Side-chain preferences of a nanobody against a Vibrionaceae helix-turn-helix protein

The site on this helix-turn-helix protein from Vibrionaceae posed a problem of mixed chemistry. Its helices and loops set nonpolar side chains among hydroxyl groups, amides and charges, so a binder had to cover hydrocarbon surface without stranding polar groups away from water.

Target sequence: MDYGKRLKAIRLEEGLSQSEFSQLTDIPTGTIQNYEQGKRTLNEENLSKITSNSRIFKYTLWLVTGKTAYESGQICPAYSTQEKCGLDVPQDAKRA

Starting nanobody (VHH): EVQLVESGGGLVQAGGSLRLSCVASGITISNKFMAWYRQPPGNERDWVATILPYGPLAADSVKGRFTVSRDNAKNTLYLQMNSLEPEDTATYYCWDVLHDIWGQGTLVTVSS

Here is the predicted structure of the unmutated complex.
Amino acid sequence: MDYGKRLKAIRLEEGLSQSEFSQLTDIPTGTIQNYEQGKRTLNEENLSKITSNSRIFKYTLWLVTGKTAYESGQICPAYSTQEKCGLDVPQDAKRA
Amino acid sequence: EVQLVESGGGLVQAGGSLRLSCVASGITISNKFMAWYRQPPGNERDWVATILPYGPLAADSVKGRFTVSRDNAKNTLYLQMNSLEPEDTATYYCWDVLHDIWGQGTLVTVSS
Repeated sequence: MDYGKRLKAIRLEEGLSQSEFSQLTDIPTGTIQNYEQGKRTLNEENLSKITSNSRIFKYTLWLVTGKTAYESGQICPAYSTQEKCGLDVPQDAKRA
Repeated sequence: EVQLVESGGGLVQAGGSLRLSCVASGITISNKFMAWYRQPPGNERDWVATILPYGPLAADSVKGRFTVSRDNAKNTLYLQMNSLEPEDTATYYCWDVLHDIWGQGTLVTVSS
């Protein structure tokens, strides 16, 4: 599931363990694990907890749409991080 | 039944303005992640703007011209489009992001 892989990429880009991400977002670690494995569907309540965090907010648009908006401060994880999580990346980015 | 119904599209001259509406029924849109997409003739749907519980975001190409908002009392999402250009010609859709529910779309045609 794209949301689970995207969530993992955000966590890894920030250098956080699942336990640290759990503490940051106030979501149980087991729930984070299930999201990242695609075993549980993300709901609005937990999406809001994740995306309203000041450290994570900058990835919100990418998490939910796959888009970025750099003029609005909305970015994505590094493409190398996305690749580690099994996400497709632009071909030009692989040459960097 | 859950429905999203867009309206407010039409023919407008370049430089003009339109406000699109998306009325939701069967769900409450407060605190939902909602978005506007558009599909230009002969092209794929493309992202326009997203509204979060804590505020709106717009694509760089429309930032400063388009503003998304919501009225929770009317259960309605809005897209205010200013300084319209022929390249904005498209069918505009609203979208409930997490539940993958789309409206039927409303056509906007911008003439020069």

All structures and binding outcomes here were computed, and none was measured. Residues are numbered sequentially along each chain, without an antibody numbering scheme. Every mutation was made in the binder, and each candidate was built on, and compared with, the best design so far.

The first candidate carried L57→Q in CDR2, where leucine lay against Q74 in a target loop. Predicted affinity fell sharply. The complex could not be modelled reliably, leaving the glutamine's contacts unknown. Leucine may have supplied nonpolar surface that an amide could not replace.

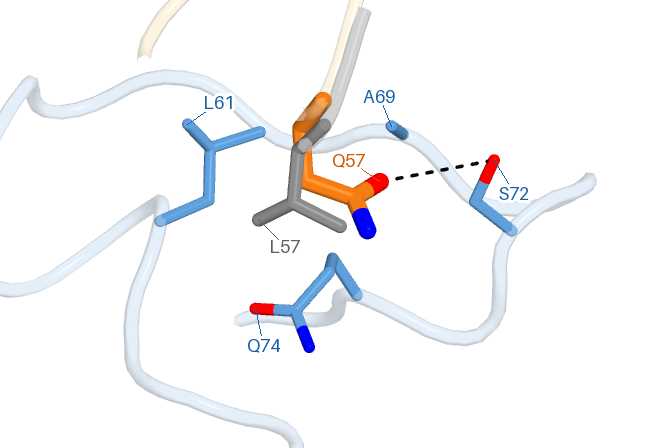
L57→Q near target L61, A69, S72 and Q74, with the old side chain gray, the new one orange and target residues blue. These views use one predicted model apiece and draw its polar contacts as dashes; the text goes by what most predictions agree on, which may be fewer bonds.

In CDR3, L98→I altered a leucine nestled among target Y3, N43, E44 and L47. The result was a predicted loss, and the binder's placement became uncertain. The two side chains are isomers, but isoleucine branches closer to the backbone, which suggested that shape mattered here.

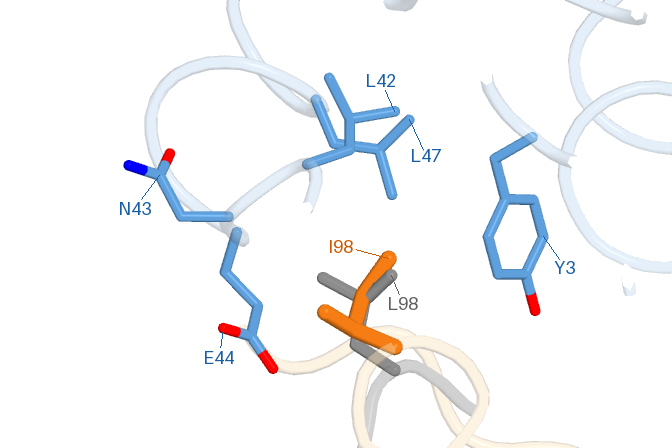
L98→I with target Y3, L42, N43, E44 and L47.

H99→G removed the neighbouring CDR3 histidine, which only grazed target E44. Predicted affinity rose, and this candidate became the best design so far. Glycine made no lasting contact with the target, but the backbone of binder F33 gained a hydrogen bond to E44. Removing the ring may have let the loop or the glutamate settle more favorably.

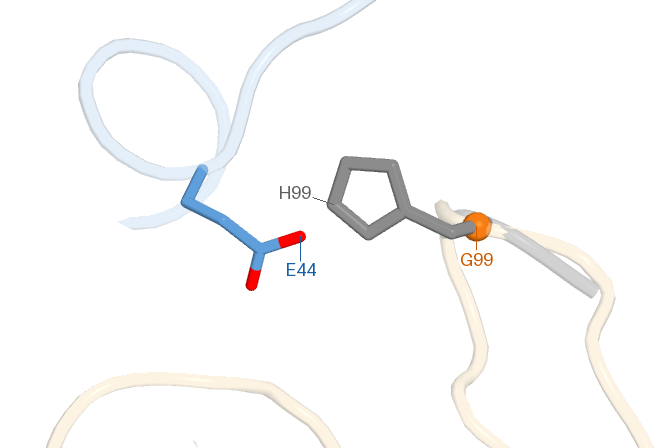
H99→G beside target E44.

L57→E was tried next, in a design whose leucine touched both L61 and Q74 of the target. The mutation was expected to hurt badly, and no dependable binding geometry emerged. A carboxylate is costly to withdraw from water, although the earlier result with neutral glutamine implied that charge was not the whole problem.

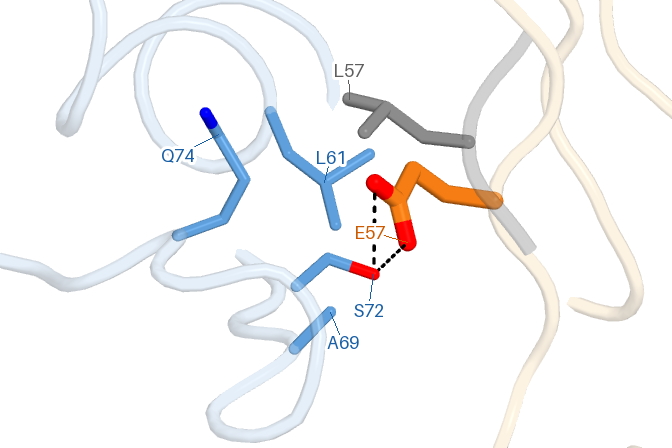
L57→E near target L61, A69, S72 and Q74.

S30→R + V97→I combined a CDR1 position that had no persistent target contact with a CDR3 valine resting against target V64. The pair gave a predicted gain and was carried forward with G99. R30 also stayed clear of the target, while I97 kept the V64 contact and binder F33 lost its own contact with that valine. The larger isoleucine may have covered V64 better, but neither mutation was tested alone.

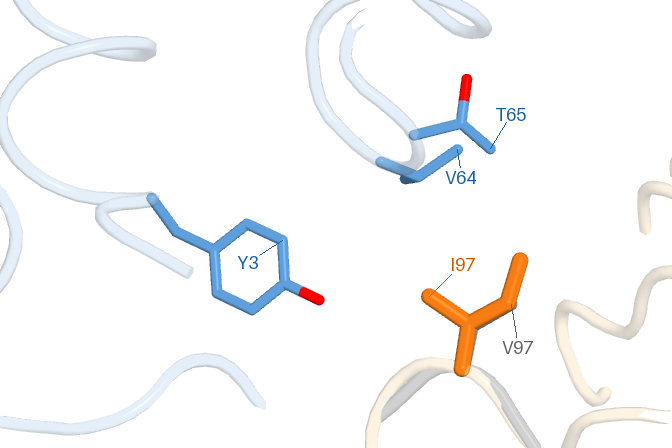
V97→I with target Y3, V64 and T65.

L98→F put an aromatic ring in place of the leucine contacting target Y3, N43, E44 and L47. A large predicted loss followed. Phenylalanine retained Y3, N43 and E44 but exchanged L47 for L42, and binder F33 regained target V64. The flat ring seemed poorly matched to the space that leucine had filled.

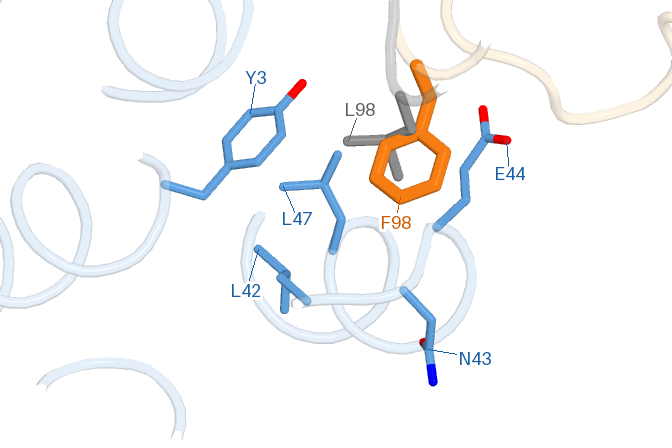
L98→F among target Y3, L42, N43, E44 and L47.

F33→L changed a CDR1 phenylalanine that touched target E44, L47 and S48 and hydrogen-bonded to E44 through its backbone. Predicted affinity dropped steeply. Leucine kept only L47, and the hydrogen bond disappeared. Elsewhere, binder L52 lost target F57 and binder L57 picked up target L61. The ring probably both covered the helix and held the nearby backbone in position.

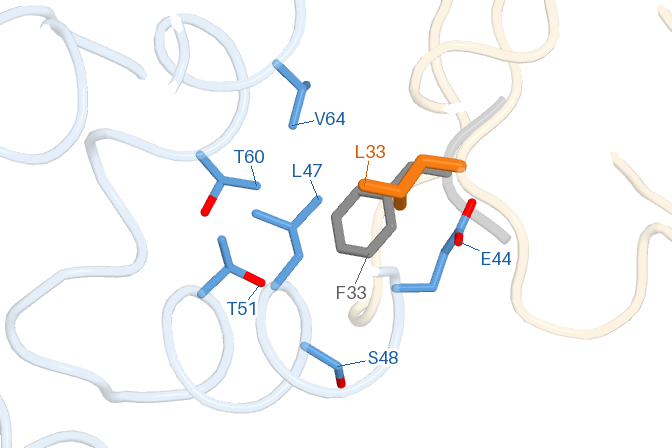
F33→L facing target E44, L47, S48, T51, T60 and V64.

L57→I exchanged the leucine next to target Q74 for its isomer. Predicted affinity was essentially unchanged, and the mutation was not kept. Isoleucine preserved the Q74 contact, while binder T50 came to rest against target L61. This position apparently accepted different branching, given a nonpolar side chain of the same size.

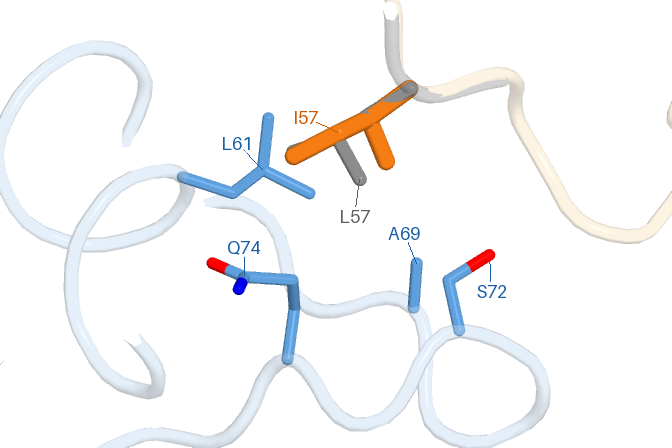
L57→I near target L61, A69, S72 and Q74.

L52→M + L98→F replaced the CDR2 leucine lying against target F57 and T60 and the CDR3 leucine among target Y3, N43, E44 and L47. Together they were expected to hurt considerably. M52 kept both partners, whereas F98 lost N43. Binder F33 traded target S48 for V64, and binder Y54 gained a hydrogen bond to the S48 backbone. Since L98→F alone had given a large predicted loss, methionine's contribution remained unclear.

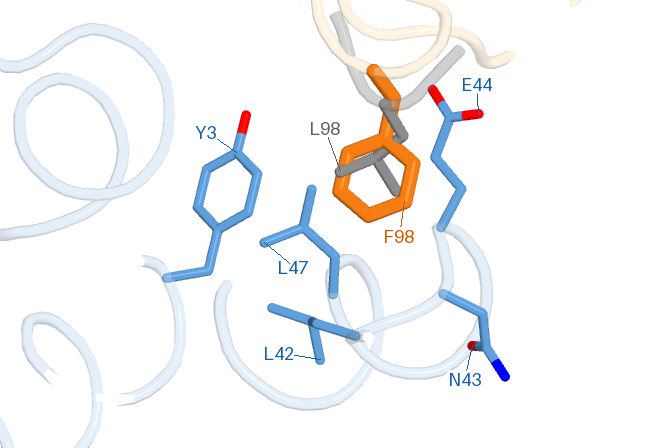
L98→F in the double mutant, with target Y3, L42, N43, E44 and L47.

With L98→S, a small hydroxyl side chain replaced the leucine that met target Y3, N43, E44 and L47. Predicted affinity fell a long way, and the binder had no well-defined position. Serine presumably left much of the nonpolar surface of Y3 and L47 uncovered.

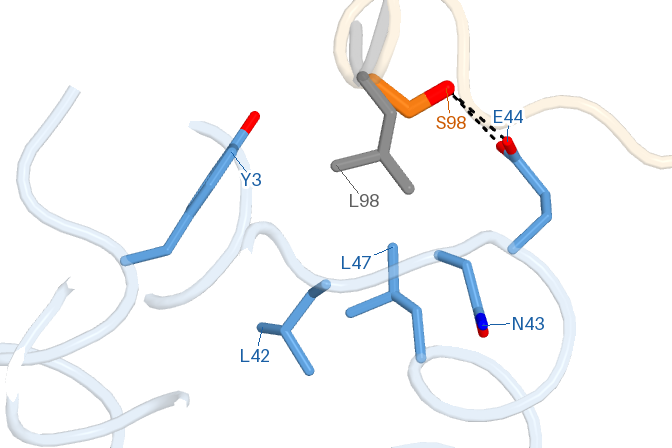
L98→S with target Y3, L42, N43, E44 and L47.

L98→N offered the same target residues an amide roughly shaped like leucine. This too produced a large predicted loss. Asparagine hydrogen-bonded to target Y3, E44 and the backbone of L42, and binder F33 regained target V64, but leucine's packing was gone. Such bonds largely replace ones already made with water, which may explain why they did not compensate.

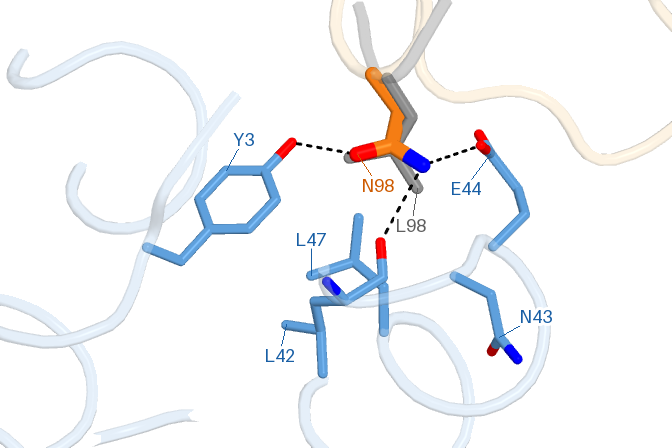
L98→N beside target Y3, L42, N43, E44 and L47.

F33→K placed a positive charge where the ring had contacted target E44, L47 and S48 and the backbone had bonded to E44. The predicted loss was severe. No trustworthy complex was obtained, so there was no evidence of a salt bridge to the glutamate. Like leucine, lysine lacked the broad, rigid face that this position seemed to need.

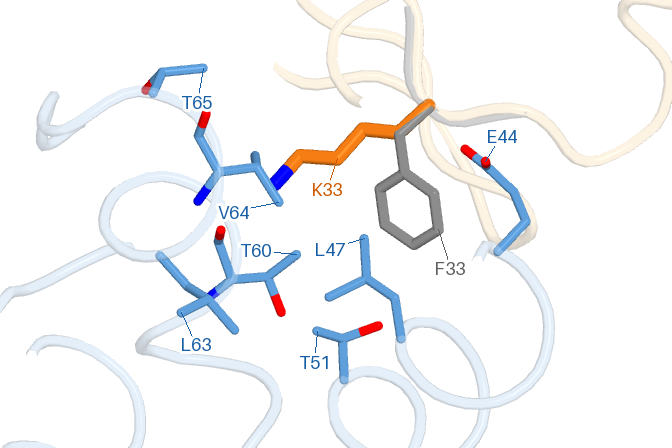
F33→K laid onto the earlier design's pose, with target E44, L47, T51, T60, L63, V64 and T65.

The next candidate was Y54→N + L98→M. The CDR2 tyrosine had hydrogen-bonded to target T51 and lain against T51, S52 and F57, while the leucine had touched target Y3, N43, E44 and L47. Predicted affinity fell. N54 retained only F57, and M98 swapped N43 for L42. Losing the tyrosine's reach was a plausible cause, but it could not be separated from the methionine's effect.

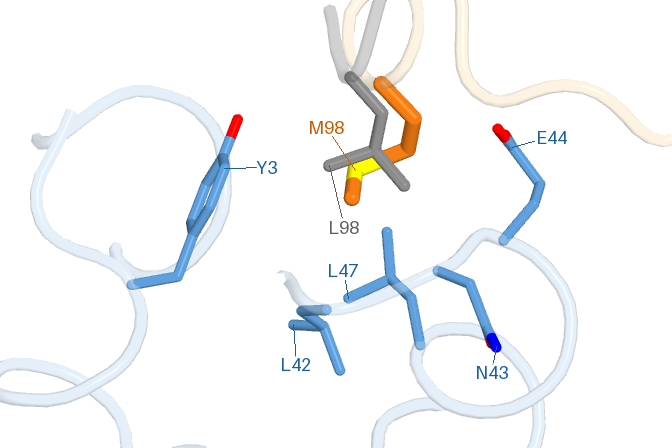
L98→M among target Y3, L42, N43, E44 and L47.

I97→S shortened the CDR3 side chain covering target V64 and made it polar. It was expected to hurt substantially. S97 formed a backbone hydrogen bond to target Y3 but lost V64. Binder F33 gained V64 while giving up its packing and hydrogen bond with target E44, binder L52 lost target F57, and binder L57 gained target L61. The missing nonpolar bulk may have let the whole interface shift.

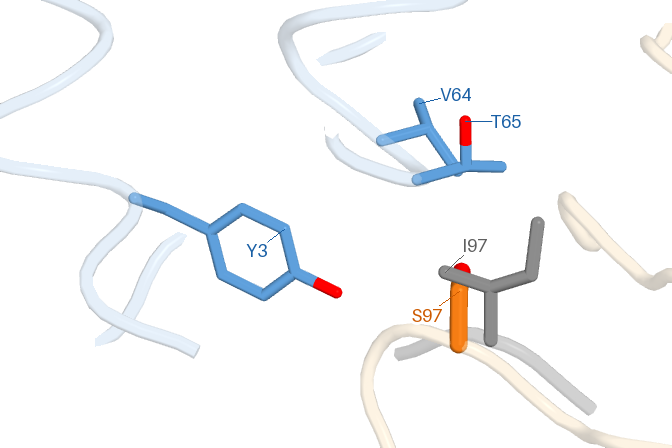
I97→S with target Y3, V64 and T65.

T50→V + L57→T changed a CDR2 threonine that brushed target L61 and T65, along with the leucine against target Q74. Predicted affinity declined steeply. V50 made firmer contact with L61, but T57 lost Q74 and only skimmed target L61, A69 and S72. Binder L52 and D60 lost their packing with target F57 and E71, respectively, while binder F33 gained target V64. The result fitted the other polar replacements of L57, though valine's share was unknown.

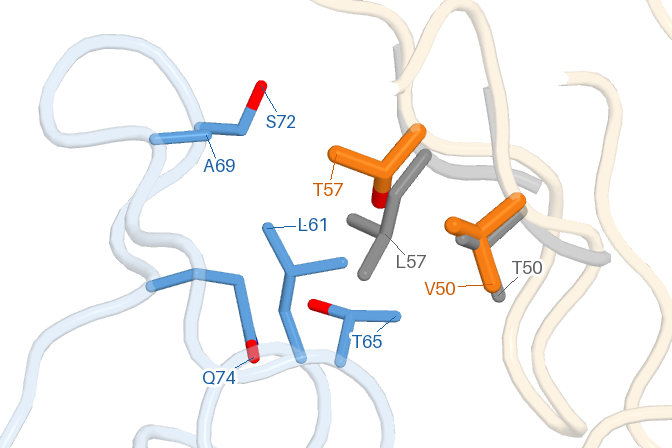
T50→V + L57→T near target L61, T65, A69, S72 and Q74.

P56→A replaced a CDR2 proline that had no regular contact with the target. The mutation was expected to help, and it joined the best design so far. Alanine likewise made no lasting contact, and binder F33 lost its packing against target E44 while keeping the hydrogen bond. The contacts did not explain the gain, although removing proline's backbone constraint may have eased the loop.

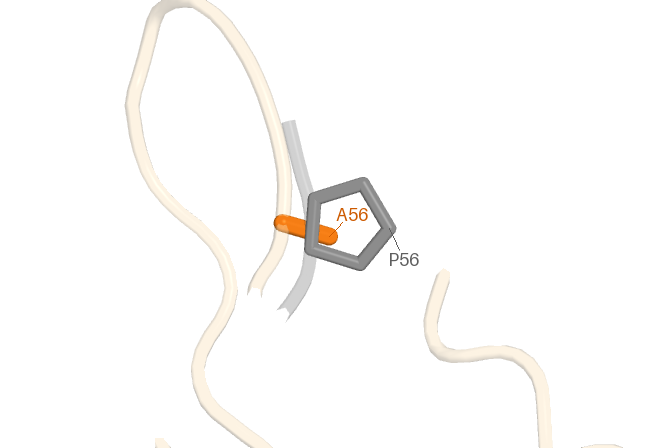
P56→A, with no target residue close enough to be drawn.

N31→T + F33→L altered a CDR1 asparagine at the fringe of target E44 and the phenylalanine that covered target L47 and S48 and bonded to E44 through its backbone. The pair brought a large predicted loss and an unresolved binding geometry. The earlier F33→L result could account for this, leaving threonine's effect undetermined.

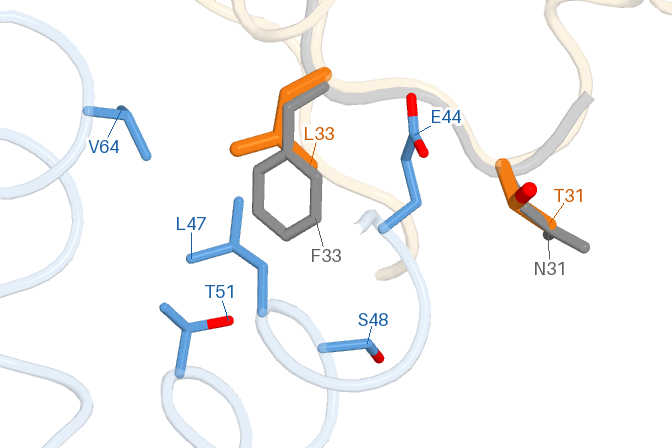
N31→T + F33→L with target E44, L47, S48, T51 and V64.

F33→L + I97→Q replaced that same phenylalanine, the partner of target E44, L47 and S48, together with the isoleucine against target V64. Predicted affinity fell heavily, and the binder could not be placed with confidence. Both mutations plausibly weakened the nonpolar contact, but glutamine's own cost was not isolated.

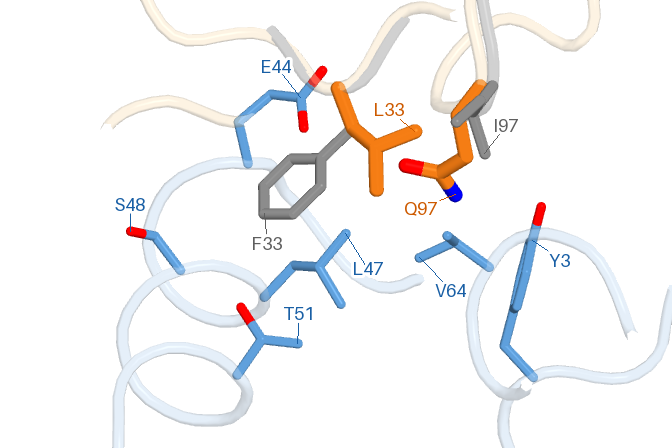
F33→L + I97→Q laid onto the earlier design's pose, with target Y3, E44, L47, S48, T51 and V64.

The best design overall carried S30→R + P56→A + V97→I + H99→G. Its predicted affinity was far above that of the starting nanobody, and its interface was modelled with confidence.

Final sequence: EVQLVESGGGLVQAGGSLRLSCVASGITIRNKFMAWYRQPPGNERDWVATILPYGALAADSVKGRFTVSRDNAKNTLYLQMNSLEPEDTATYYCWDILGDIWGQGTLVTVSS

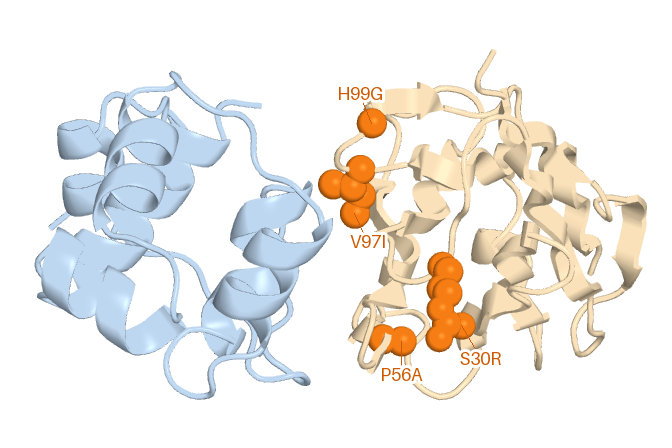
The final complex, with the target pale blue, the binder pale orange and side chains that differ from the start as orange spheres.

The predictions favored a binder with closely fitted nonpolar side chains: phenylalanine at 33 over target L47 and S48, leucine at 98 among target Y3, N43, E44 and L47, an aliphatic residue such as isoleucine at 97 against target V64, and leucine or isoleucine at 57 beside target Q74. Binder L52 and Y54 covered the region around target F57, with Y54 hydrogen-bonding to T51, though neither was varied alone. Binder K32 formed a salt bridge with target E44, W47 lay against target L61, K67 and A69, and K63 bonded to the target E71 backbone. These went untested, as did the like-charge pairings of binder D96 with target E44 and binder D60 with target E71.

At the margins, the predictions favored glycine at binder position 99 and alanine at 56, neither of which needed a lasting contact with the target. They argued against polar or charged replacements at 33, 57, 97 and 98, even where new hydrogen bonds formed, and against giving up the ring at 33 or leucine's particular shape at 98.